# Fitting a minibinder to a basic surface on a TrmB regulator

This site, on a TrmB family transcriptional regulator from Thermoplasmata, posed a mixed chemical problem. Positively charged side chains lay among aromatic rings, beside a glycine-rich stretch of exposed backbone. A 69-residue minibinder had to accommodate all of them while competing with water.

The target sequence: MNRSETMDVKAFPKIGANCENAVRCFFDLNQQDLRVYRELLENGPGTAQEIGERIGRDRSTAYRSASKLVANHLAVKLVKNRGGGGIYHVYQAVDPFQVQTLLKEAIEEWYNEVMNVVERTAGELRG

The starting binder: MTRIEKIEMILFLMKNYGRAMKVFKKFNKEKGDFDMDNEIDVDYLEEELEYLSDKELDKLFEMIKEELA

Predicted complex (target, then binder):
Amino acid sequence: MNRSETMDVKAFPKIGANCENAVRCFFDLNQQDLRVYRELLENGPGTAQEIGERIGRDRSTAYRSASKLVANHLAVKLVKNRGGGGIYHVYQAVDPFQVQTLLKEAIEEWYNEVMNVVERTAGELRG
Amino acid sequence: MTRIEKIEMILFLMKNYGRAMKVFKKFNKEKGDFDMDNEIDVDYLEEELEYLSDKELDKLFEMIKEELA
């Protein structure tokens, strides 16, 4: 899992100033993406079609939000067999405490990387 | 050709040749899938192909090959 792909080091300094929702700030998610996450958490796994029906949106809109959640490790994409060789995907929300753990780990990684730069500053300034 | 290789080839052909996309639209009409008749969702296209059974995928591939021959 690559926790740093969705996070920009510059983004962390802004959190204390104006961010009331850590998940949206860290994962670049809009309100619809969070609606999809909560729907999956509350009502269980679903296809893009089922998610769309449940939130009053078309399949494509639901698919894009679900895919974004998977890319940010807030959901997993499960392969299901249709029969005859075909497959389809069901999306399942990652447990909120596991999301919290992932976020904590991403912040710790970011902090360590920044502190390594800070620790080398005097040496780099001297040349 | 593996199933994955067919899907990748069909995706390539549909993205690069309008005639292949027209075949896909015809294929969906023959199945009675009217959700695809007037509007192609390119973001969902791979999912559509992955959904097809081996028989359906083979039929689509043959239709595209015949059209582009």

All structures and binding effects here were computed, so they are plausible estimates, not measurements.

Helix 3 of the binder supplied most of the initial interface. Its Asp43, Glu47 and Glu48 formed salt bridges with target Arg64, Lys77 and Arg59, respectively. Its Tyr44 rested against target Arg59 and Tyr63, and its Tyr51 against target Arg82 and Tyr88.

Each candidate was made from, and compared with, the incumbent, the best design so far. Mutated residues always belong to the binder.

## Candidate 1

Tyr44 to Arg, Glu47 to Leu and Glu48 to Asn produced much weaker predicted binding. The complex could not be modelled reliably. Removing the helix 3 partners of target Lys77 and Arg59 while adding positive charge probably suited this basic surface poorly.

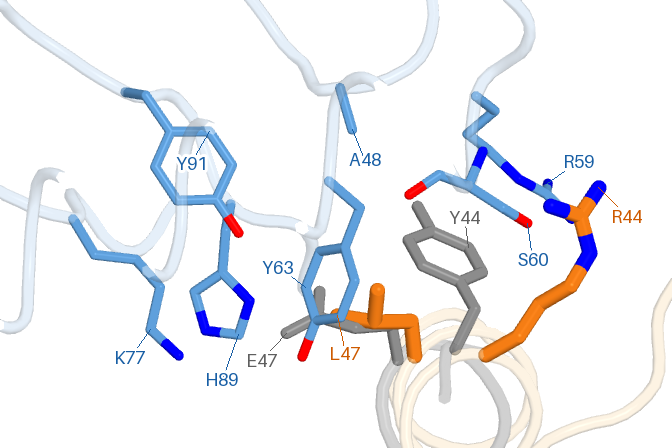
Glu47 to Leu and Tyr44 to Arg, overlaid on the earlier pose near target Arg59, Tyr63 and Lys77, with old side chains gray, new ones orange and target residues blue. Here and below, any dashes link polar atoms that lie close in one sampled model; some don't hold up in repeat predictions, and the text doesn't count them.

## Candidate 2

The mutations Arg3 to Leu, Glu47 to Leu and Glu48 to Arg severely compromised predicted affinity, leaving the binder's placement uncertain. Arg3, in helix 1, had hydrogen-bonded to the backbone of target Gly85, and reversing the charge at position 48 plausibly repelled target Arg59.

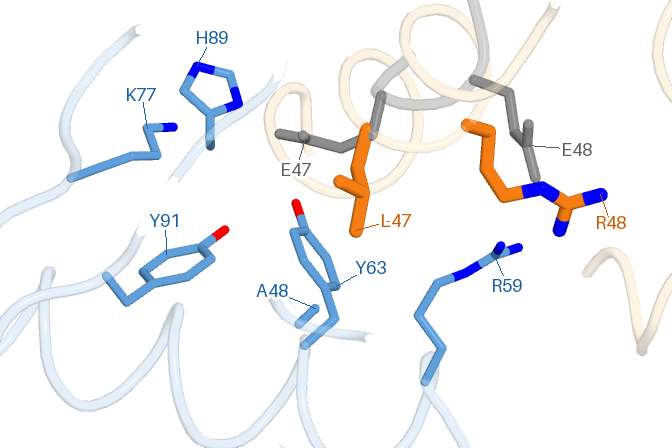
Glu47 to Leu and Glu48 to Arg, with target Arg59, Tyr63 and Lys77.

## Candidate 3

Asp43 to Glu, Glu47 to Ile and Glu56 to Asn: a far worse predicted binder. No dependable arrangement emerged. Position 43 stayed acidic, but the charges pairing with target Lys77 and, from helix 4, target Arg82 were gone, which may have contributed.

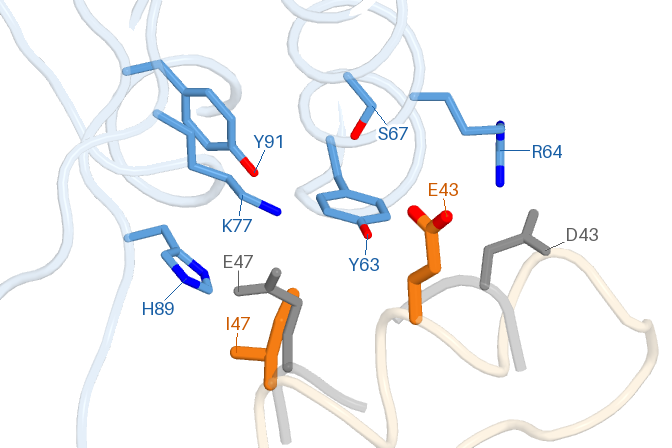
Glu47 to Ile and Asp43 to Glu, overlaid on the earlier pose near target Arg64 and Lys77.

## Candidate 4

Following Met9 to Arg, Tyr17 to Asp and Tyr44 to Phe, predicted binding was enhanced, and this became the incumbent. Positions 9 and 17 made no lasting target contact. Phe44 kept the ring against target Arg59 and Tyr63 and also met Ser60, suggesting that the hydroxyl was dispensable. Binder Lys31 gained backbone hydrogen bonds with target Gln49 and Arg59, despite the latter's like charge. No mutation could be credited alone.

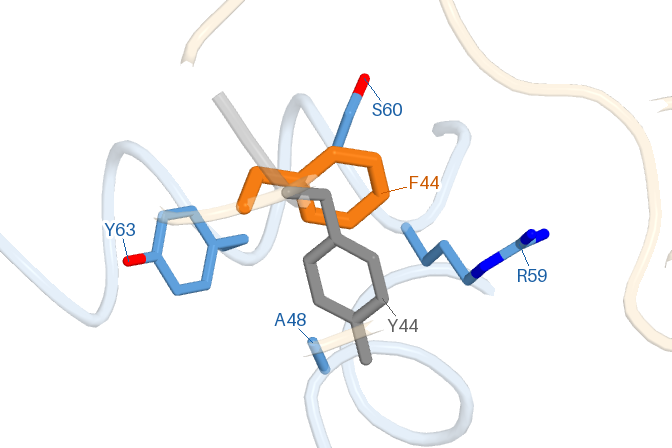
Tyr44 to Phe, with target Arg59, Ser60 and Tyr63.

## Candidate 5

Glu39 to Trp, Phe44 to Trp, Tyr51 to Arg and Glu56 to Met gave much weaker computed binding and no trustworthy complex. Target Arg82 stood to lose both an aromatic neighbour and an acidic partner while gaining a positive neighbour, presumably a poor exchange.

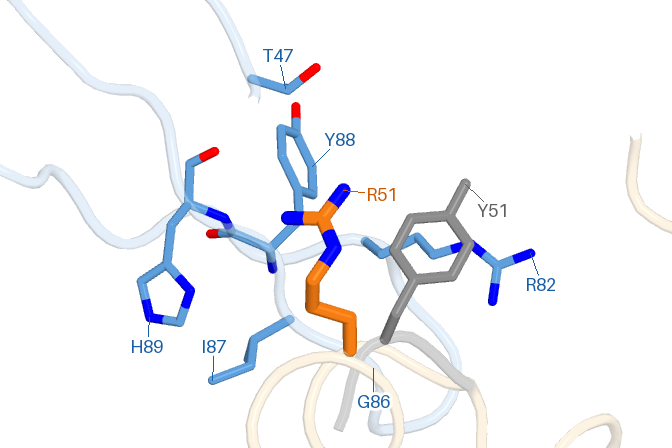
Tyr51 to Arg, overlaid on the earlier pose near target Arg82 and Tyr88.

## Candidate 6

The mutations Phe34 to Leu, Glu47 to Leu and Glu56 to Tyr sharply lowered expected affinity. The new contacts were unresolved. Possible costs included the acids facing target Lys77 and Arg82, and the loop's aromatic ring, which had covered target Asp58, Arg59 and Ser60.

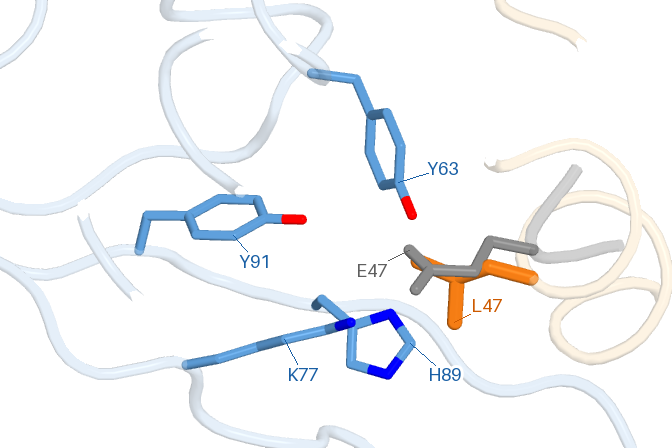
Glu47 to Leu, overlaid on the earlier pose near target Tyr63, Lys77 and His89.

## Candidate 7

Arg3 to Leu, Phe44 to Gly and Glu56 to Asp: a much poorer binder in the prediction, with no reliable placement. Glycine offered no side chain to lay against target Arg59 and Tyr63, and its flexibility may also have destabilized helix 3.

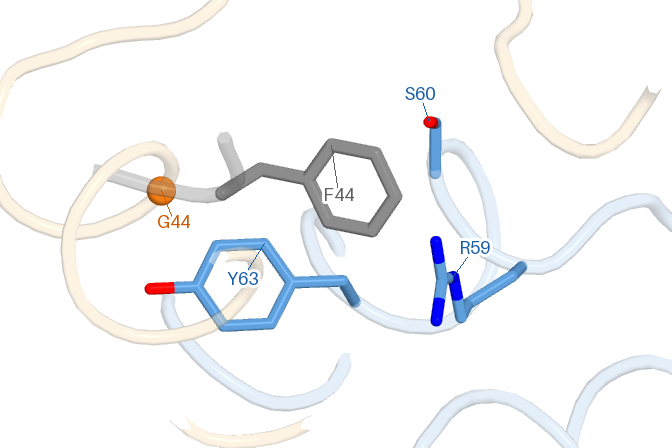
Phe44 to Gly, with target Arg59, Ser60 and Tyr63.

## Candidate 8

After Asn28 to Ala, Glu47 to Phe and Tyr51 to Glu, modelled binding was greatly reduced. Ala28 lost a marginal contact with target Arg59. Phe47 still touched target Tyr63 and His89 but made no polar bonds. Glu51 gained a salt bridge to target Arg59 and hydrogen bonds to His89, while losing packing against Arg82 and backbone pairing with Ile87. The gains apparently fell short of the losses.

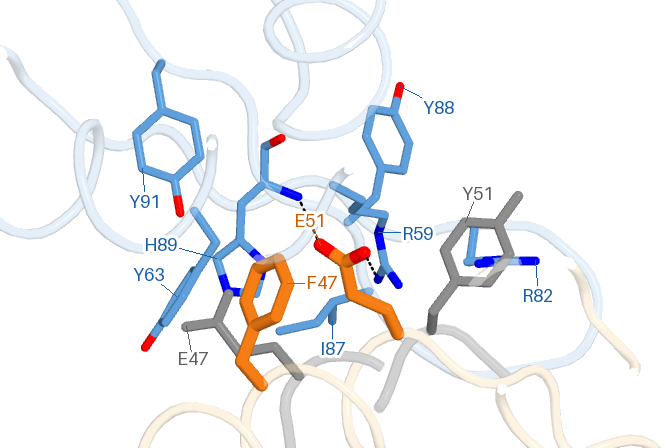
Tyr51 to Glu and Glu47 to Phe, with target Arg59, Tyr63, Arg82 and His89.

## Candidate 9

Tyr51 to Ile, Ser53 to Asp and Asp54 to Met yielded far weaker predicted binding, without a credible bound structure. The original residues had lined the target's glycine-rich stretch. Branched isoleucine probably could not reproduce a flat ring's fit against target Arg82 and Tyr88.

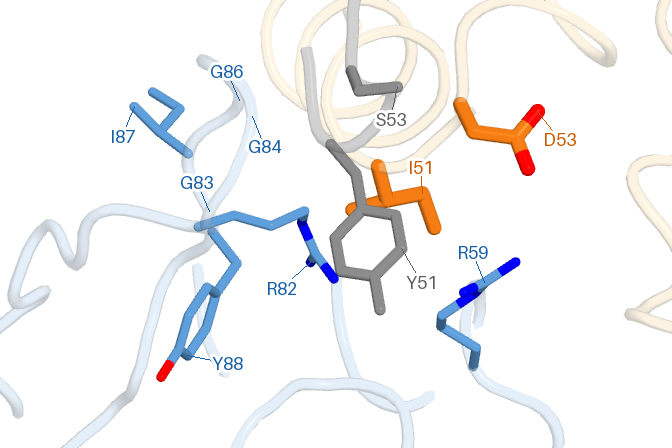
Tyr51 to Ile and Ser53 to Asp, with target Arg82, Gly84 and Tyr88.

## Candidate 10

The mutations Phe44 to Gln, Glu50 to Gln and Ser53 to Glu badly compromised computed affinity. Gln50 preserved the contacts with target Ile87, and Glu53 added a salt bridge to target Arg82. Gln44 hydrogen-bonded to target Ser60 but, like binder Lys31, stopped packing against target Arg59. That lost packing may have outweighed the new polar bonds.

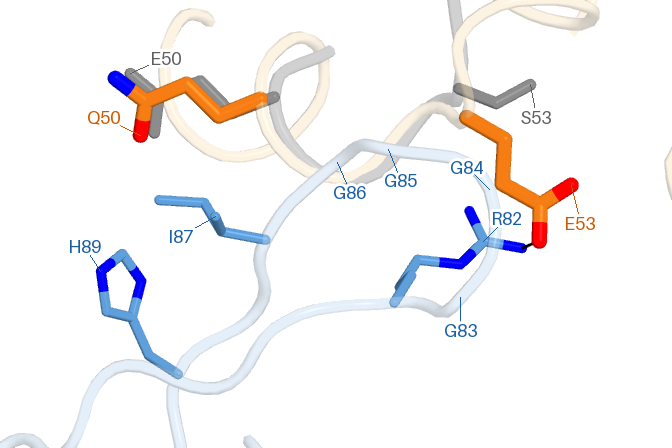
Ser53 to Glu and Glu50 to Gln, with target Arg82, Gly84 and Ile87.

## Candidate 11

Phe44 to Met, Glu50 to Leu and Tyr51 to Asn: a far worse binder, as modelled. Its position on the target was uncertain. Stripping the aromatic rings from helix 3 likely removed broad surfaces that flexible methionine and small asparagine could not replace.

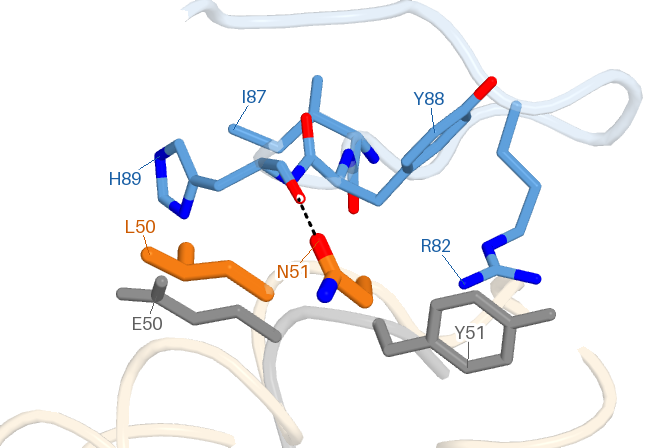
Tyr51 to Asn and Glu50 to Leu, with target Arg82, Ile87 and Tyr88.

## Candidate 12

Following Arg3 to Tyr, Tyr51 to Val, Ser53 to Asn and Asp54 to His, predicted binding fell steeply, and no convincing complex formed. These positions had all engaged the target between Arg82 and Tyr88, so the changes may have jointly disrupted that edge of the interface.

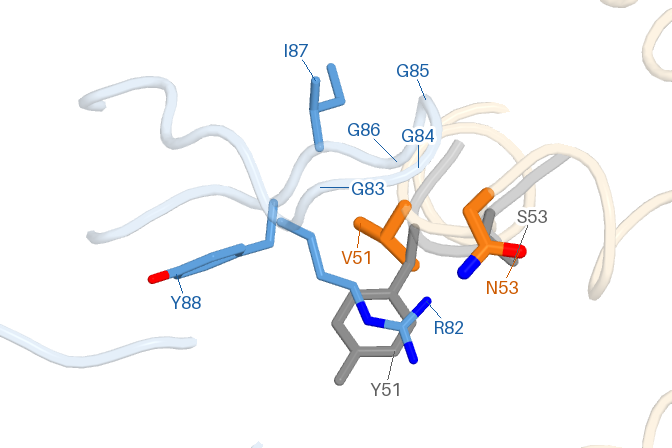
Tyr51 to Val and Ser53 to Asn, overlaid on the earlier pose near target Arg82, Gly84 and Tyr88.

## Candidate 13

Asn28 to Glu, Lys31 to Glu and Glu47 to Ser left predicted binding about the same, and the incumbent stayed. Ser47 touched target Tyr63 but lost Lys77 and His89, while Glu31 disengaged. Target Arg59 gained a backbone hydrogen bond with binder Glu28 and a salt bridge with binder Glu30. Either these gains compensated, or the bridge to target Lys77 contributed little.

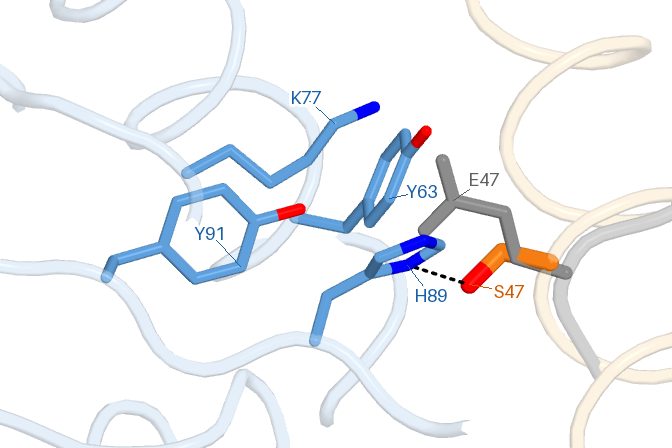
Glu47 to Ser, with target Tyr63, Lys77 and His89.

## Candidate 14

The mutations Ile40 to Thr, Glu47 to Asp, Asp54 to Asn and Leu60 to Ala boosted predicted affinity, and all were carried forward. Thr40 made new contact with target Tyr63 and Arg64. The shorter Asp47 kept the bridge to target Lys77 and hydrogen-bonded to Tyr63 instead of His89. Asn54 retained backbone pairing with target Gly84, and position 60 remained outside the interface. A closer fit around target Tyr63 may have helped, as may a new bridge from binder Glu30 to target Arg59.

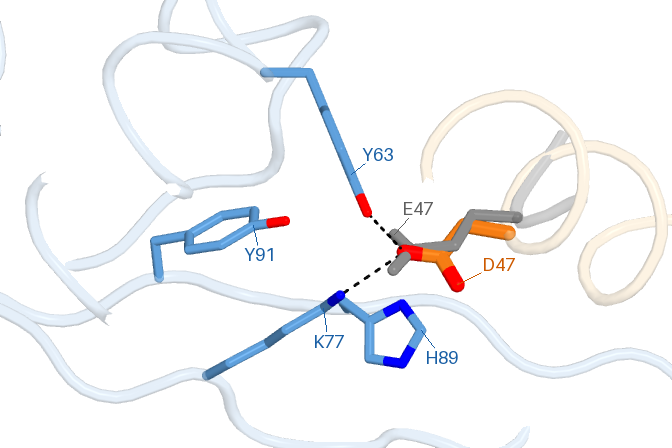
Glu47 to Asp, with target Tyr63, Lys77 and His89.

## Candidate 15

Glu30 to Tyr, Glu50 to Asp and Leu52 to Ile: a much worse predicted binder. Tyr30 traded the bridge to target Arg59 for packing and hydrogen bonds with Asp58 and Ser60. Asp50 still held target Ile87, and position 52 remained peripheral. These contacts did not explain so large a decline.

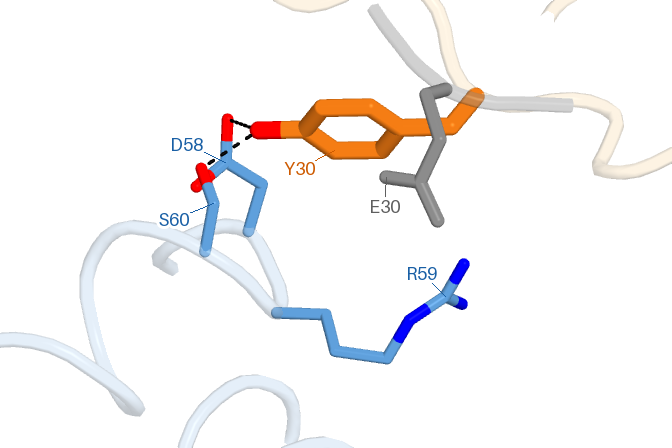
Glu30 to Tyr, with target Asp58, Arg59 and Ser60.

## Candidate 16

After Lys29 to Gly, Glu30 to Val and Leu49 to Gly, computed binding was enhanced, giving a new incumbent. Val30 only grazed target Arg59, but binder Gly29 and Asn28 gained backbone hydrogen bonds to it. Position 49 made no persistent contact before or after. Glycine perhaps let the loop settle around the arginine, offsetting the lost salt bridge.

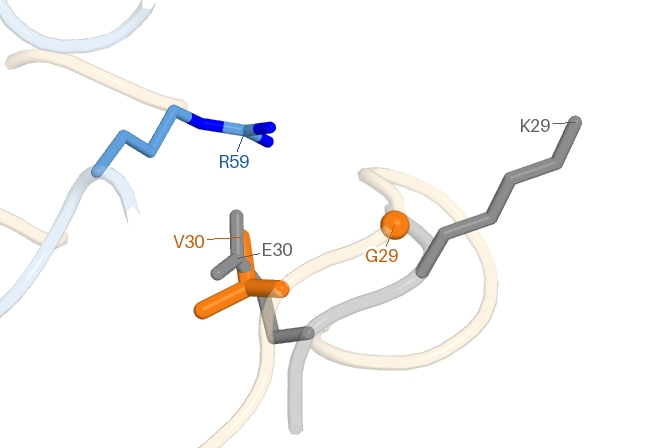
Glu30 to Val and Lys29 to Gly, with target Arg59.

## Candidate 17

Thr40 to Phe, Asp41 to Glu and Leu52 to Tyr produced far weaker expected binding, with no well-defined complex. Thr40 had nestled against target Tyr63 and Arg64, and Asp41 had formed a salt bridge with that arginine. Larger side chains may have crowded this patch.

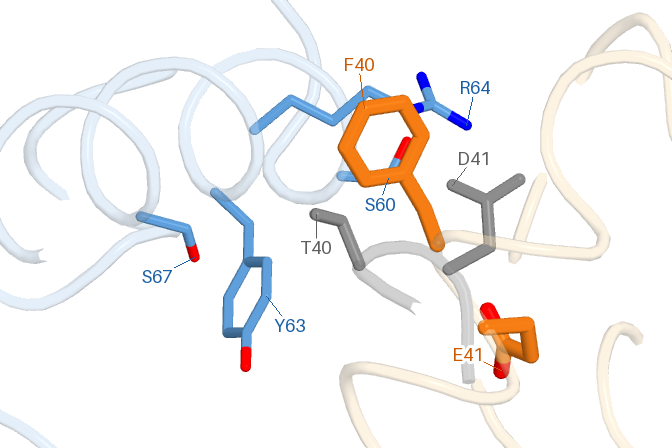
Thr40 to Phe and Asp41 to Glu, overlaid on the earlier pose near target Tyr63 and Arg64.

## Candidate 18

The mutations Thr40 to Ile, Asp47 to Trp, Tyr51 to Glu and Ser53 to Asp compromised modelled affinity. Ile40 lost target Tyr63. Trp47 leaned on target Ile87 and His89, abandoning Tyr63 and Lys77. Glu51 kept its backbone bonds but no longer packed against target Arg82, while Asp53 stayed beside Gly84. These losses plausibly added up.

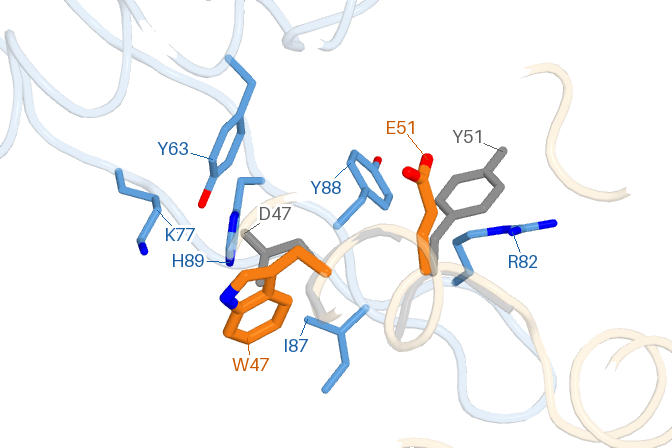
Tyr51 to Glu and Asp47 to Trp, with target Tyr63, Lys77, Arg82 and His89.

## Candidate 19

Phe44 to Tyr, Leu52 to Phe and Asn54 to Thr: a worse predicted binder. Positions 44 and 52 kept their neighbours, while Thr54 and binder Tyr51 gained hydrogen bonds to target Gly84 and Arg82, respectively. The contacts offered no clear explanation, although the direction agreed with candidate 4, which included the reverse mutation at position 44.

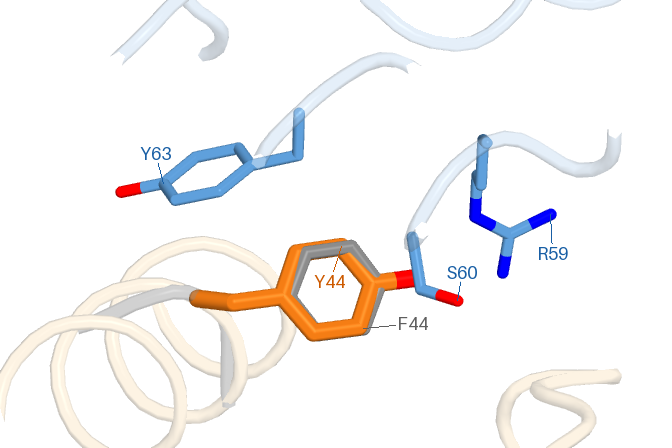
Phe44 to Tyr, with target Arg59, Ser60 and Tyr63.

## What this target wants from a binder

Candidate 16 was the overall best, predicted to bind far better than the start. It combined the mutations of candidates 4, 14 and 16.

Its sequence: MTRIEKIERILFLMKNDGRAMKVFKKFNGVKGDFDMDNETDVDFLEDEGEYLSNKELDKAFEMIKEELA

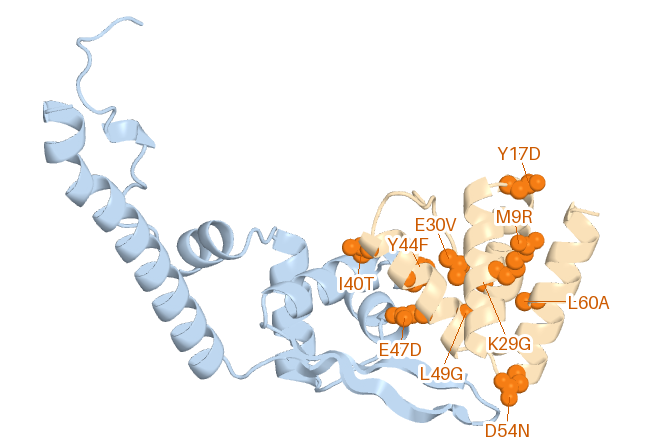
The final complex, with the target pale blue, the binder pale orange and side chains that differ from the start as orange spheres.

Because mutations always came in groups, individual preferences remain inferences. The predictions favored an aromatic face on helix 3, with Phe44 against target Arg59, Ser60 and Tyr63, and Tyr51 against target Arg82 and Tyr88. Around it, they favored acids at binder positions 41, 47, 48 and 56, facing target Arg64, Lys77, Arg59 and Arg82, respectively. Small polar residues suited the surroundings of target Tyr63: Thr at position 40 and Asp at 47, where Ser was also tolerated.

Backbone hydrogen bonds completed the favored interface, joining binder positions 28 and 29 to target Arg59, 50 and 51 to target Ile87, and 54 to target Gly84. These bonds probably depended on the chain's shape more than on any particular side chain.

The predictions disfavored combinations that replaced Phe44 or Tyr51, put a large hydrophobic residue at position 47, enlarged positions 40 and 41, or added arginine to the binding face of helix 3. They favored preserving aromatic packing over exchanging it for extra salt bridges.